# Mutating a nanobody against ribosomal protein bS16

The target was bS16, a protein of the small ribosomal subunit, from a Gammaproteobacteria bacterium. The site considered here spans strands, helices and a loop, and mixes hydrophobic side chains with charged ones.

Target sequence: MMVRIRLSRGGAKKKPFYHIVVMDQRQRRDGRCLERIGTYDPSLSTNDRIKLNHERLDYWKSKGAQLRRG

The binder was a 125-residue nanobody (VHH), whose three variable loops are called CDR1, CDR2 and CDR3.

Starting sequence: QVQLVESGGGVVQTGDSLMLSCTVSGHTSSIYTMGWFRQTPRKQREFVAAINLVIDTEIYGNSVKGRFTVSRDNAKNMVYLRMNSLKPEDTAVYFCAVSKKFFLDPIRVEDVDYWGQGTQVTVSS

A model of the two together, with the target as the first chain:
């Protein structure tokens, strides 16, 4: 499985907020999200903008989010 | 456990371009951000540019935005810094830096997990 991790805009029209999502790399940009693993809120201070589930990120990396080593 | 080797530094003239390279080796699977800092004598290291390896997002310091470009070669575990329109104030030792943390904004010195040895860039008037 080839996967890509991307930002996906969420939140309200006037309140930008992003989900950090895992996508199937073979899908178009509007393809189905496999998992939401974090958030990025640019309205917060720099140190608090990113919440990320590192366990899930590491899982997806091990499952082929980086298929450079065949 | 991670080793960083910079190359490409040198002496150039105002207005010139230069490309720095950094080879990253060792246990690289947990590295999420790679980039560049620079340092002049008697000053703290200043953030220059970085790339988030997870989503391929480039991050730039204000003083270099529009002039410098950070990039990477995924297959070779390399990060590059292309410096255009160089000015005397860009003269510094440039350090390759990596972080195990996920960043989308400029990185602080304390966020860096591994440093390279540095390469000198000198821009003559």
């Amino acid at each position: 499985m080839m996967v890509r991790i991307r930002l996906s805009r969420g939140g309200a029209k006037k309140k930008p907020f992003y989900h950090i999502v895992v996508m199937d790399q073979r899908q178009r940009r509007d393809g189905r999200c496999l998992e939401r693993i974090g958030t990025y809120d640019p309205s917060l201070s720099t140190n608090d903008r990113i919440k990320l589930n590192h366990e899930r990120l590491d899982y997806w990396k091990s499952k082929g989010a980086q298929l450079r080593r065949g | 456990q991670v080793q960083l080797v910079e190359s490409g530094g040198g002496v150039v003239q105002t207005g010139d371009s230069l490309m720095l390279s950094c080879t990253v080796s060792g246990h690289t699977s947990s590295i999420y951000t790679m980039g560049w800092f620079r340092q002049t004598p008697r000053k703290q290291r200043e953030f220059v540019a970085a790339i988030n390896l997870v989503i391929d997002t480039e991050i730039y310091g204000n003083s270099v935005k529009g002039r410098f470009t950070v990039s990477r070669d995924n297959a070779k575990n390399m990060v590059y810094l292309r410096m255009n329109s160089l000015k005397p104030e860009d003269t510094a030792v440039y350090f390759c830096a990596v972080s195990k943390k996920f960043f989308l904004d400029p990185i602080r010195v304390e966020d860096v997990d591994y440093w390279g040895q540095g390469t000198q860039v000198t821009v003559s008037s």

Residues are numbered sequentially along each chain, without an antibody numbering scheme. All structures and binding effects were computed from modelled interfaces, and none was measured. Each trial mutated the best design so far, called the working design. The starting design could not be placed reliably on the target.

## Trial 1

The first mutation was L to F at position 104 in CDR3, where the leucine had no established contacts. With it introduced, predicted affinity fell. The placement stayed uncertain, leaving no contacts to explain why an aromatic ring did worse, and leucine was kept.

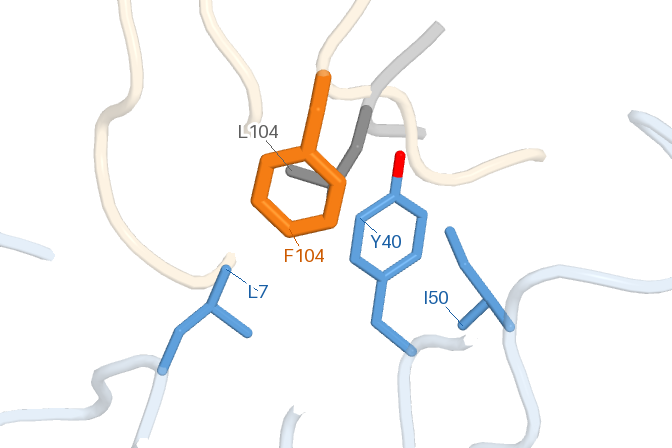
L to F at binder position 104 beside target L7, Y40 and I50, with the old side chain gray, the new one orange and target residues blue. Throughout, dashed lines are the polar contacts of just the one model drawn; a bond that most other predictions lack is treated as absent in the text.

## Trial 2

Next came Y to H at position 32 in CDR1, another residue without known partners. Modelled recognition of the target continued essentially unaltered. The smaller, more polar ring did not settle the binder's position, and tyrosine stayed.

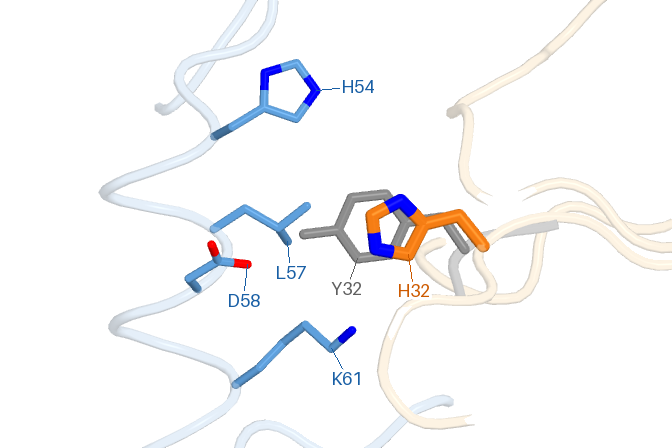
Y to H at binder position 32, with target H54, L57, D58 and K61.

## Trial 3

Binding was evaluated for L to G at position 104, still with no defined contacts for the leucine. The mutation was predicted to hurt binding and was discarded. The pose remained unresolved, though glycine removes a hydrophobic side chain and adds flexibility, either of which could be costly.

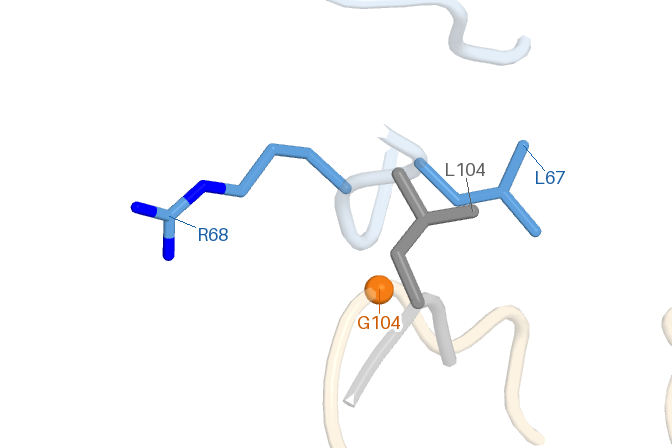
L to G at binder position 104, with the old binder laid onto the new pose and target L67 and R68 drawn.

## Trial 4

This trial combined Y to M at position 32, V to L at position 54 in CDR2, and F to S at position 103 in CDR3. None of the old residues had a dependable partner. Once these were in the sequence, predicted affinity was lower. No convincing pose emerged to separate their effects, and all were dropped.

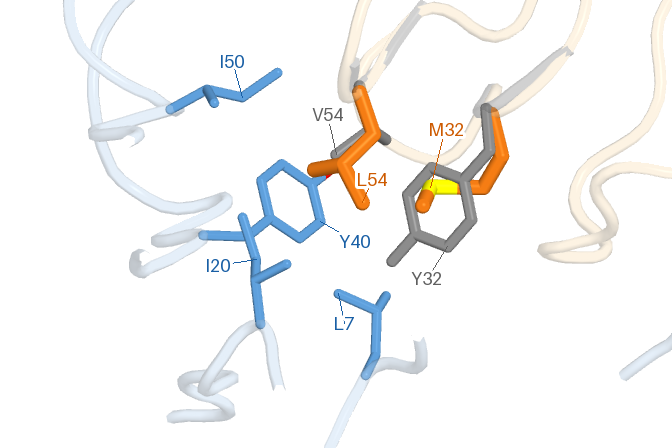
V to L at binder position 54 and Y to M at 32, with the old binder laid onto the new pose and target L7, I20, Y40 and I50 drawn.

## Trial 5

The mutation was I to V at position 55 in CDR2, where isoleucine's contacts were unknown. With it, the binder's modelled hold on the target tightened, and this became the working design.

A credible pose now appeared, with V55 against the target strand residues I5, R6 and L7. Valine keeps isoleucine's branched, hydrophobic character but is one carbon smaller, which may have let the loop sit more snugly against the strand.

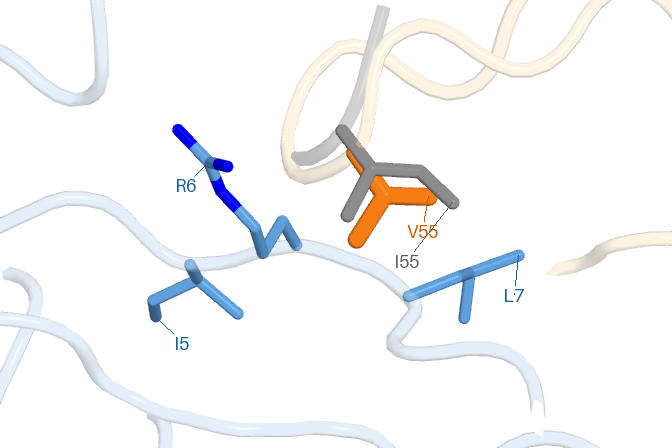
I to V at binder position 55, with target I5, R6 and L7.

## Trial 6

In CDR3, F to Y at position 103 altered a ring that only grazed target I50. The variant matched the working design in predicted binding. Tyrosine brushed I50 just as lightly, so its hydroxyl apparently had little to gain or disturb. Phenylalanine was retained.

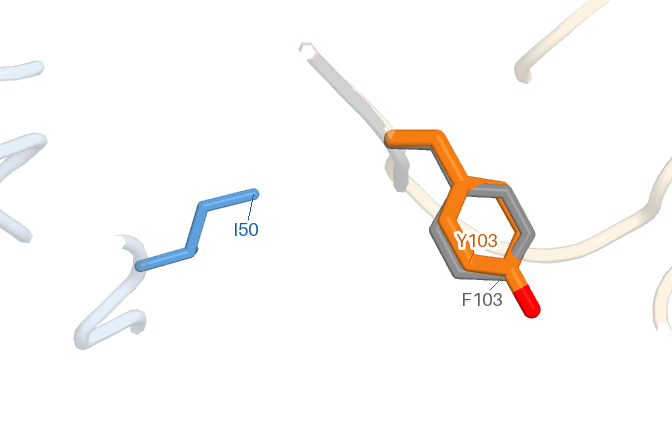
F to Y at binder position 103, with target I50.

## Trial 7

V to E at position 54 replaced a valine resting on target I5. With glutamate introduced, predicted affinity fell sharply, and the binder lost its defined pose. Pressing a charge against a hydrophobic side chain strips away its water, a likely cost that nearby target K61 apparently did not repay. Valine stayed.

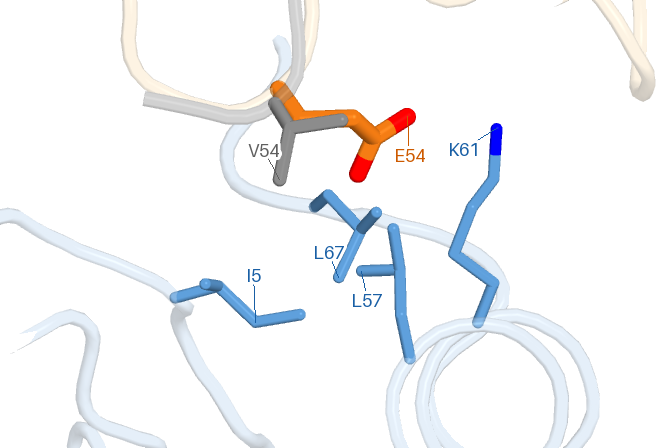
V to E at binder position 54, laid onto the earlier pose, with target I5, L57, K61 and L67.

## Trial 8

The mutations were S to K at position 29 in CDR1, Y to E at position 32, and D to P at position 105 in CDR3. The backbone of S29 had hydrogen-bonded to target K61, while Y32 lay against target L57 and K61 and hydrogen-bonded to D58. D105 had contacted target Y40 and R49, forming a hydrogen bond and a salt bridge, respectively.

Modelled recognition deteriorated greatly, no reliable pose remained, and the set was discarded. Proline cannot reproduce aspartate's polar bonds, and lysine at 29 might repel K61, but no single mutation could be blamed.

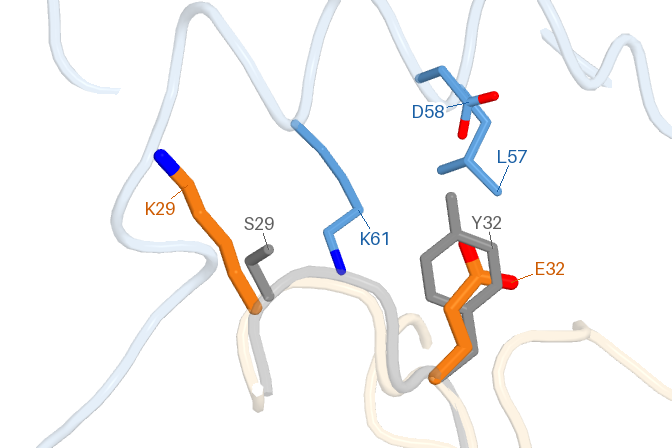
Y to E at binder position 32 and S to K at 29, laid onto the earlier pose, with target L57, D58 and K61.

## Trial 9

Binding was evaluated for S to F at position 29, V to W at position 54, and L to M at position 104. The old residues had engaged target K61 (S29, through its backbone), I5 (V54), and L7, Y40 and I50 (L104).

The combination was predicted to hurt binding severely and was dropped. The pose became uncertain, perhaps because the large rings crowded the interface, although methionine could also have fitted less well than leucine.

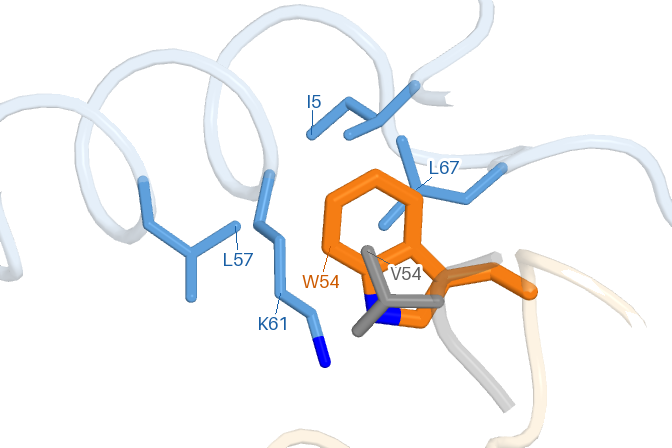
V to W at binder position 54, laid onto the earlier pose, with target I5, L57, K61 and L67.

## Trial 10

This trial made L to I at position 53 in CDR2, V to I at position 54, and E to S at position 110 in CDR3. L53 had skimmed target L67, V54 had leaned on I5, and E110 had no persistent partner. Once they were in the sequence, predicted affinity was higher, and all three entered the working design.

I54 kept the I5 contact and also reached target K61 and L67, whereas I53 still only skimmed L67 and S110 had no lasting contact. Better packing by the extra carbon at 54 is a plausible explanation, but that mutation was never tested alone.

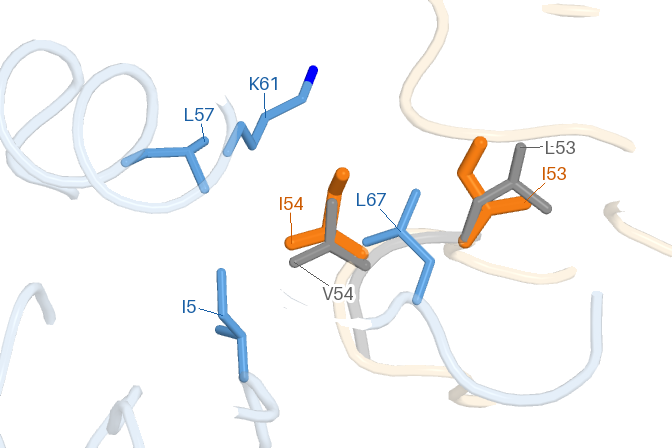
V to I at binder position 54 and L to I at 53, with target I5, L57, K61 and L67.

## Trial 11

Here S to D at position 29 accompanied V to L at position 55 and R to Y at position 108 in CDR3. S29 had its backbone bond to target K61, V55 sat on I5, R6 and L7, and R108 scarcely met N47.

With these mutations, the modelled hold loosened drastically and the placement became unreliable. Leucine may have been too large for valine's space, though the other changes could have contributed. None was kept.

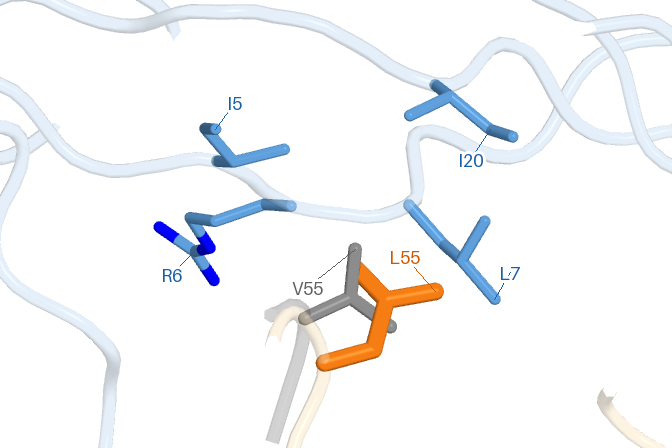
V to L at binder position 55, with target I5, R6, L7 and I20.

## Trial 12

The mutations were S to N at position 29, F to H at position 102 in CDR3, and R to K at position 108. S29 and R108 had the contacts just described, and F102 nestled against target I20, I50 and L52.

The working design remained by far the better predicted binder, and the variant had no trustworthy pose. Polar histidine probably suited that hydrophobic cluster poorly, although its effect was not isolated.

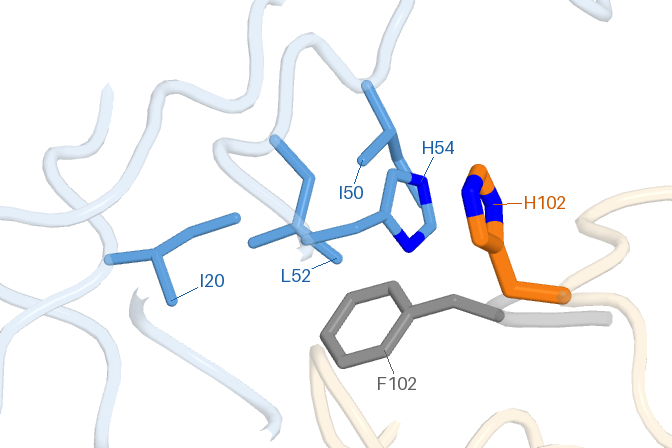
F to H at binder position 102, with target I20, I50, L52 and H54.

## Trial 13

In CDR2, T to I at position 57 changed a residue in marginal contact with target L7. With it introduced, predicted affinity held steady. Isoleucine found no consistent partner, suggesting that extra hydrophobic surface had little use at this edge. Threonine stayed.

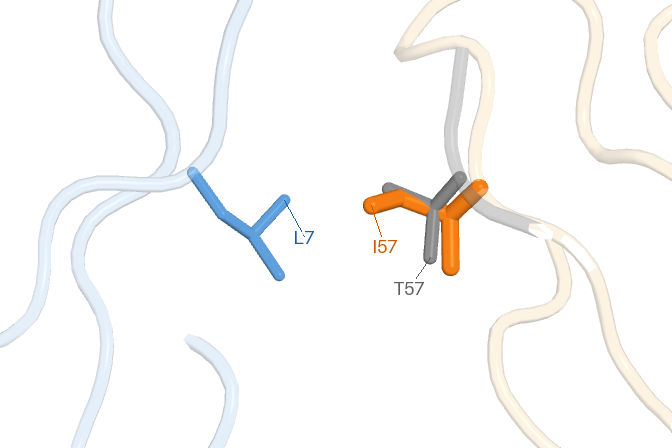
T to I at binder position 57, with target L7.

## Trial 14

V to I at position 55 restored the starting residue where valine lay against target I5, R6 and L7. Modelled recognition deteriorated, so valine was kept. Isoleucine touched the same residues, so the contacts alone did not explain the loss. Together with trial 5, however, it suggested a tight space that favored the smaller side chain.

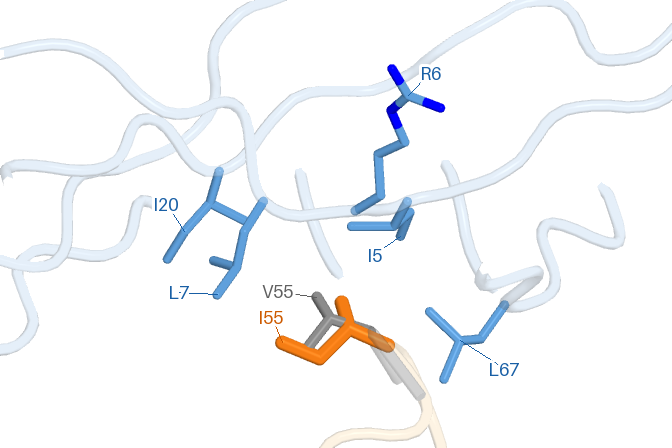
V to I at binder position 55, with target I5, R6, L7, I20 and L67.

## Trial 15

Binding was evaluated for I to W at position 54, T to L at position 57, and F to Y at position 102. I54 had contacted target I5, K61 and L67, T57 had grazed L7, and F102 had rested on I20, I50 and L52.

The set was predicted to hurt binding badly, left no dependable pose, and was discarded. Tryptophan's bulk or a tyrosine hydroxyl among hydrophobic residues could each have been responsible.

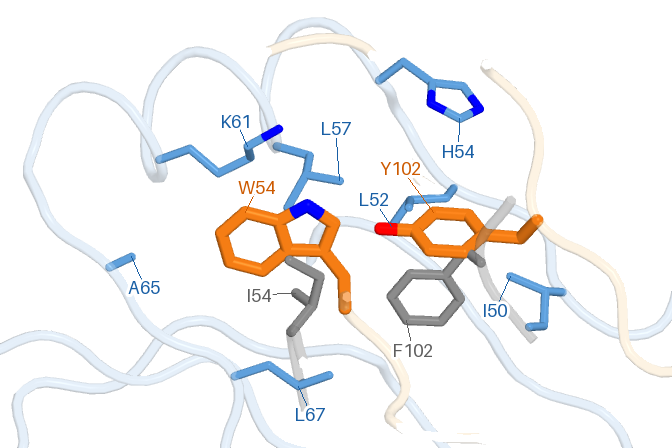
I to W at binder position 54 and F to Y at 102, with target I50, L52, H54, L57, K61, A65 and L67.

## Trial 16

Y to D at position 32 replaced a ring that by now leaned only on target L57. Once aspartate was in the sequence, predicted affinity was higher, and this became the working design.

D32 formed a salt bridge with target K61, while binder S29 lost its backbone bond to that lysine. The charge pair apparently outweighed both that bond and the ring's packing. Glutamate here had been part of a losing set in trial 8, but its companion mutations prevent a fair comparison.

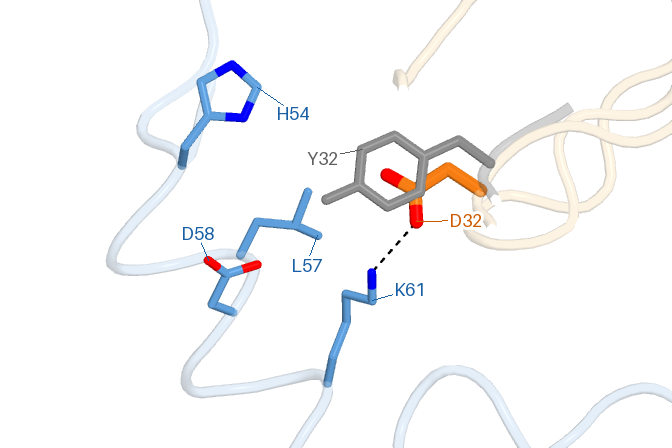
Y to D at binder position 32, with target H54, L57, D58 and K61.

## Trial 17

This trial combined I to W at position 53, V to F at position 55, and L to M at position 104. I53 no longer had a regular partner, V55 lay on target I5, R6 and L7, and L104 on L7, Y40 and I50.

With these mutations, the modelled hold loosened greatly, the pose became uncertain, and none was kept. Phenylalanine plausibly overfilled a space where even isoleucine was disfavored, though the other mutations may have shared the blame.

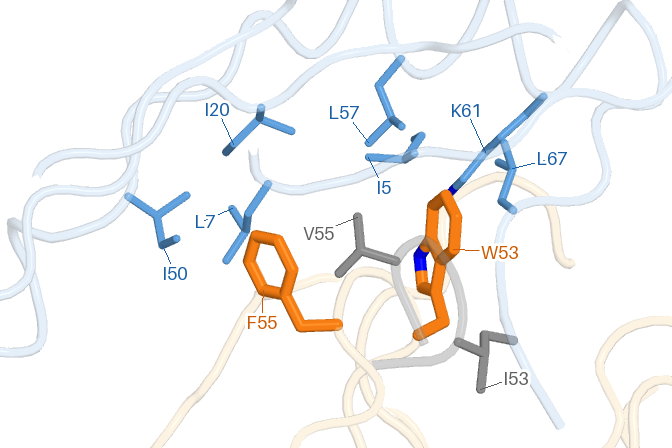
V to F at binder position 55 and I to W at 53, with target I5, L7, I20, I50, L57, K61 and L67.

## The final design

The best design overall came from trial 16 and differed from the start by D32, I53, I54, V55 and S110. Its predicted binding was far better than the starting design's, although its interface was modelled with only moderate confidence.

Final sequence: QVQLVESGGGVVQTGDSLMLSCTVSGHTSSIDTMGWFRQTPRKQREFVAAINIIVDTEIYGNSVKGRFTVSRDNAKNMVYLRMNSLKPEDTAVYFCAVSKKFFLDPIRVSDVDYWGQGTQVTVSS

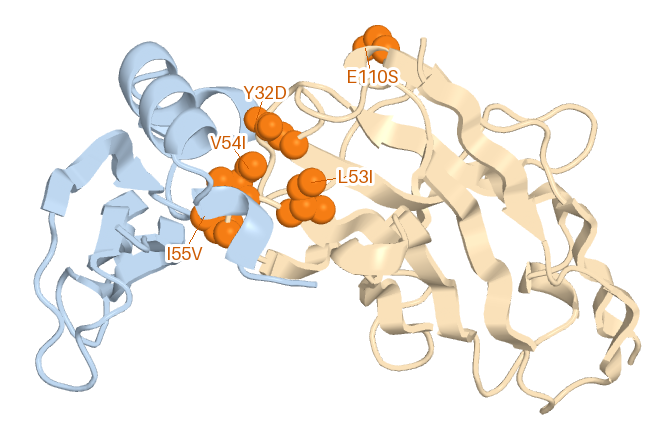
The whole final complex, with the target pale blue, the binder pale orange and side chains that differ from the start as orange spheres.

## What this target wants from a binder

The predictions favored closely fitted hydrophobic side chains in CDR2 and CDR3. The clearest preference was for valine at binder position 55, against target I5, R6 and L7. Beside it, I54 met target I5 and K61 in the final model. In CDR3, F102 covered target I20, I50 and L52, and L104 covered L7, Y40 and I50, and no variant replacing either did better.

Acidic binder residues complemented the target's positive charges: D32 paired with K61, D56 with R69, and D105 with R49 while also hydrogen-bonding to Y40. Only D32 was supported by a single-mutation trial. Framework residue N74 also touched target G70, but was never varied.

The predictions argued against glutamate at 54, isoleucine at 55, and phenylalanine or glycine at 104. Combined mutations gave weaker warnings against large rings at 53 to 55, more polar rings at 102, and replacing S29 or D105. The substitutions tried alone at the peripheral positions 57 and 103 made little predicted difference.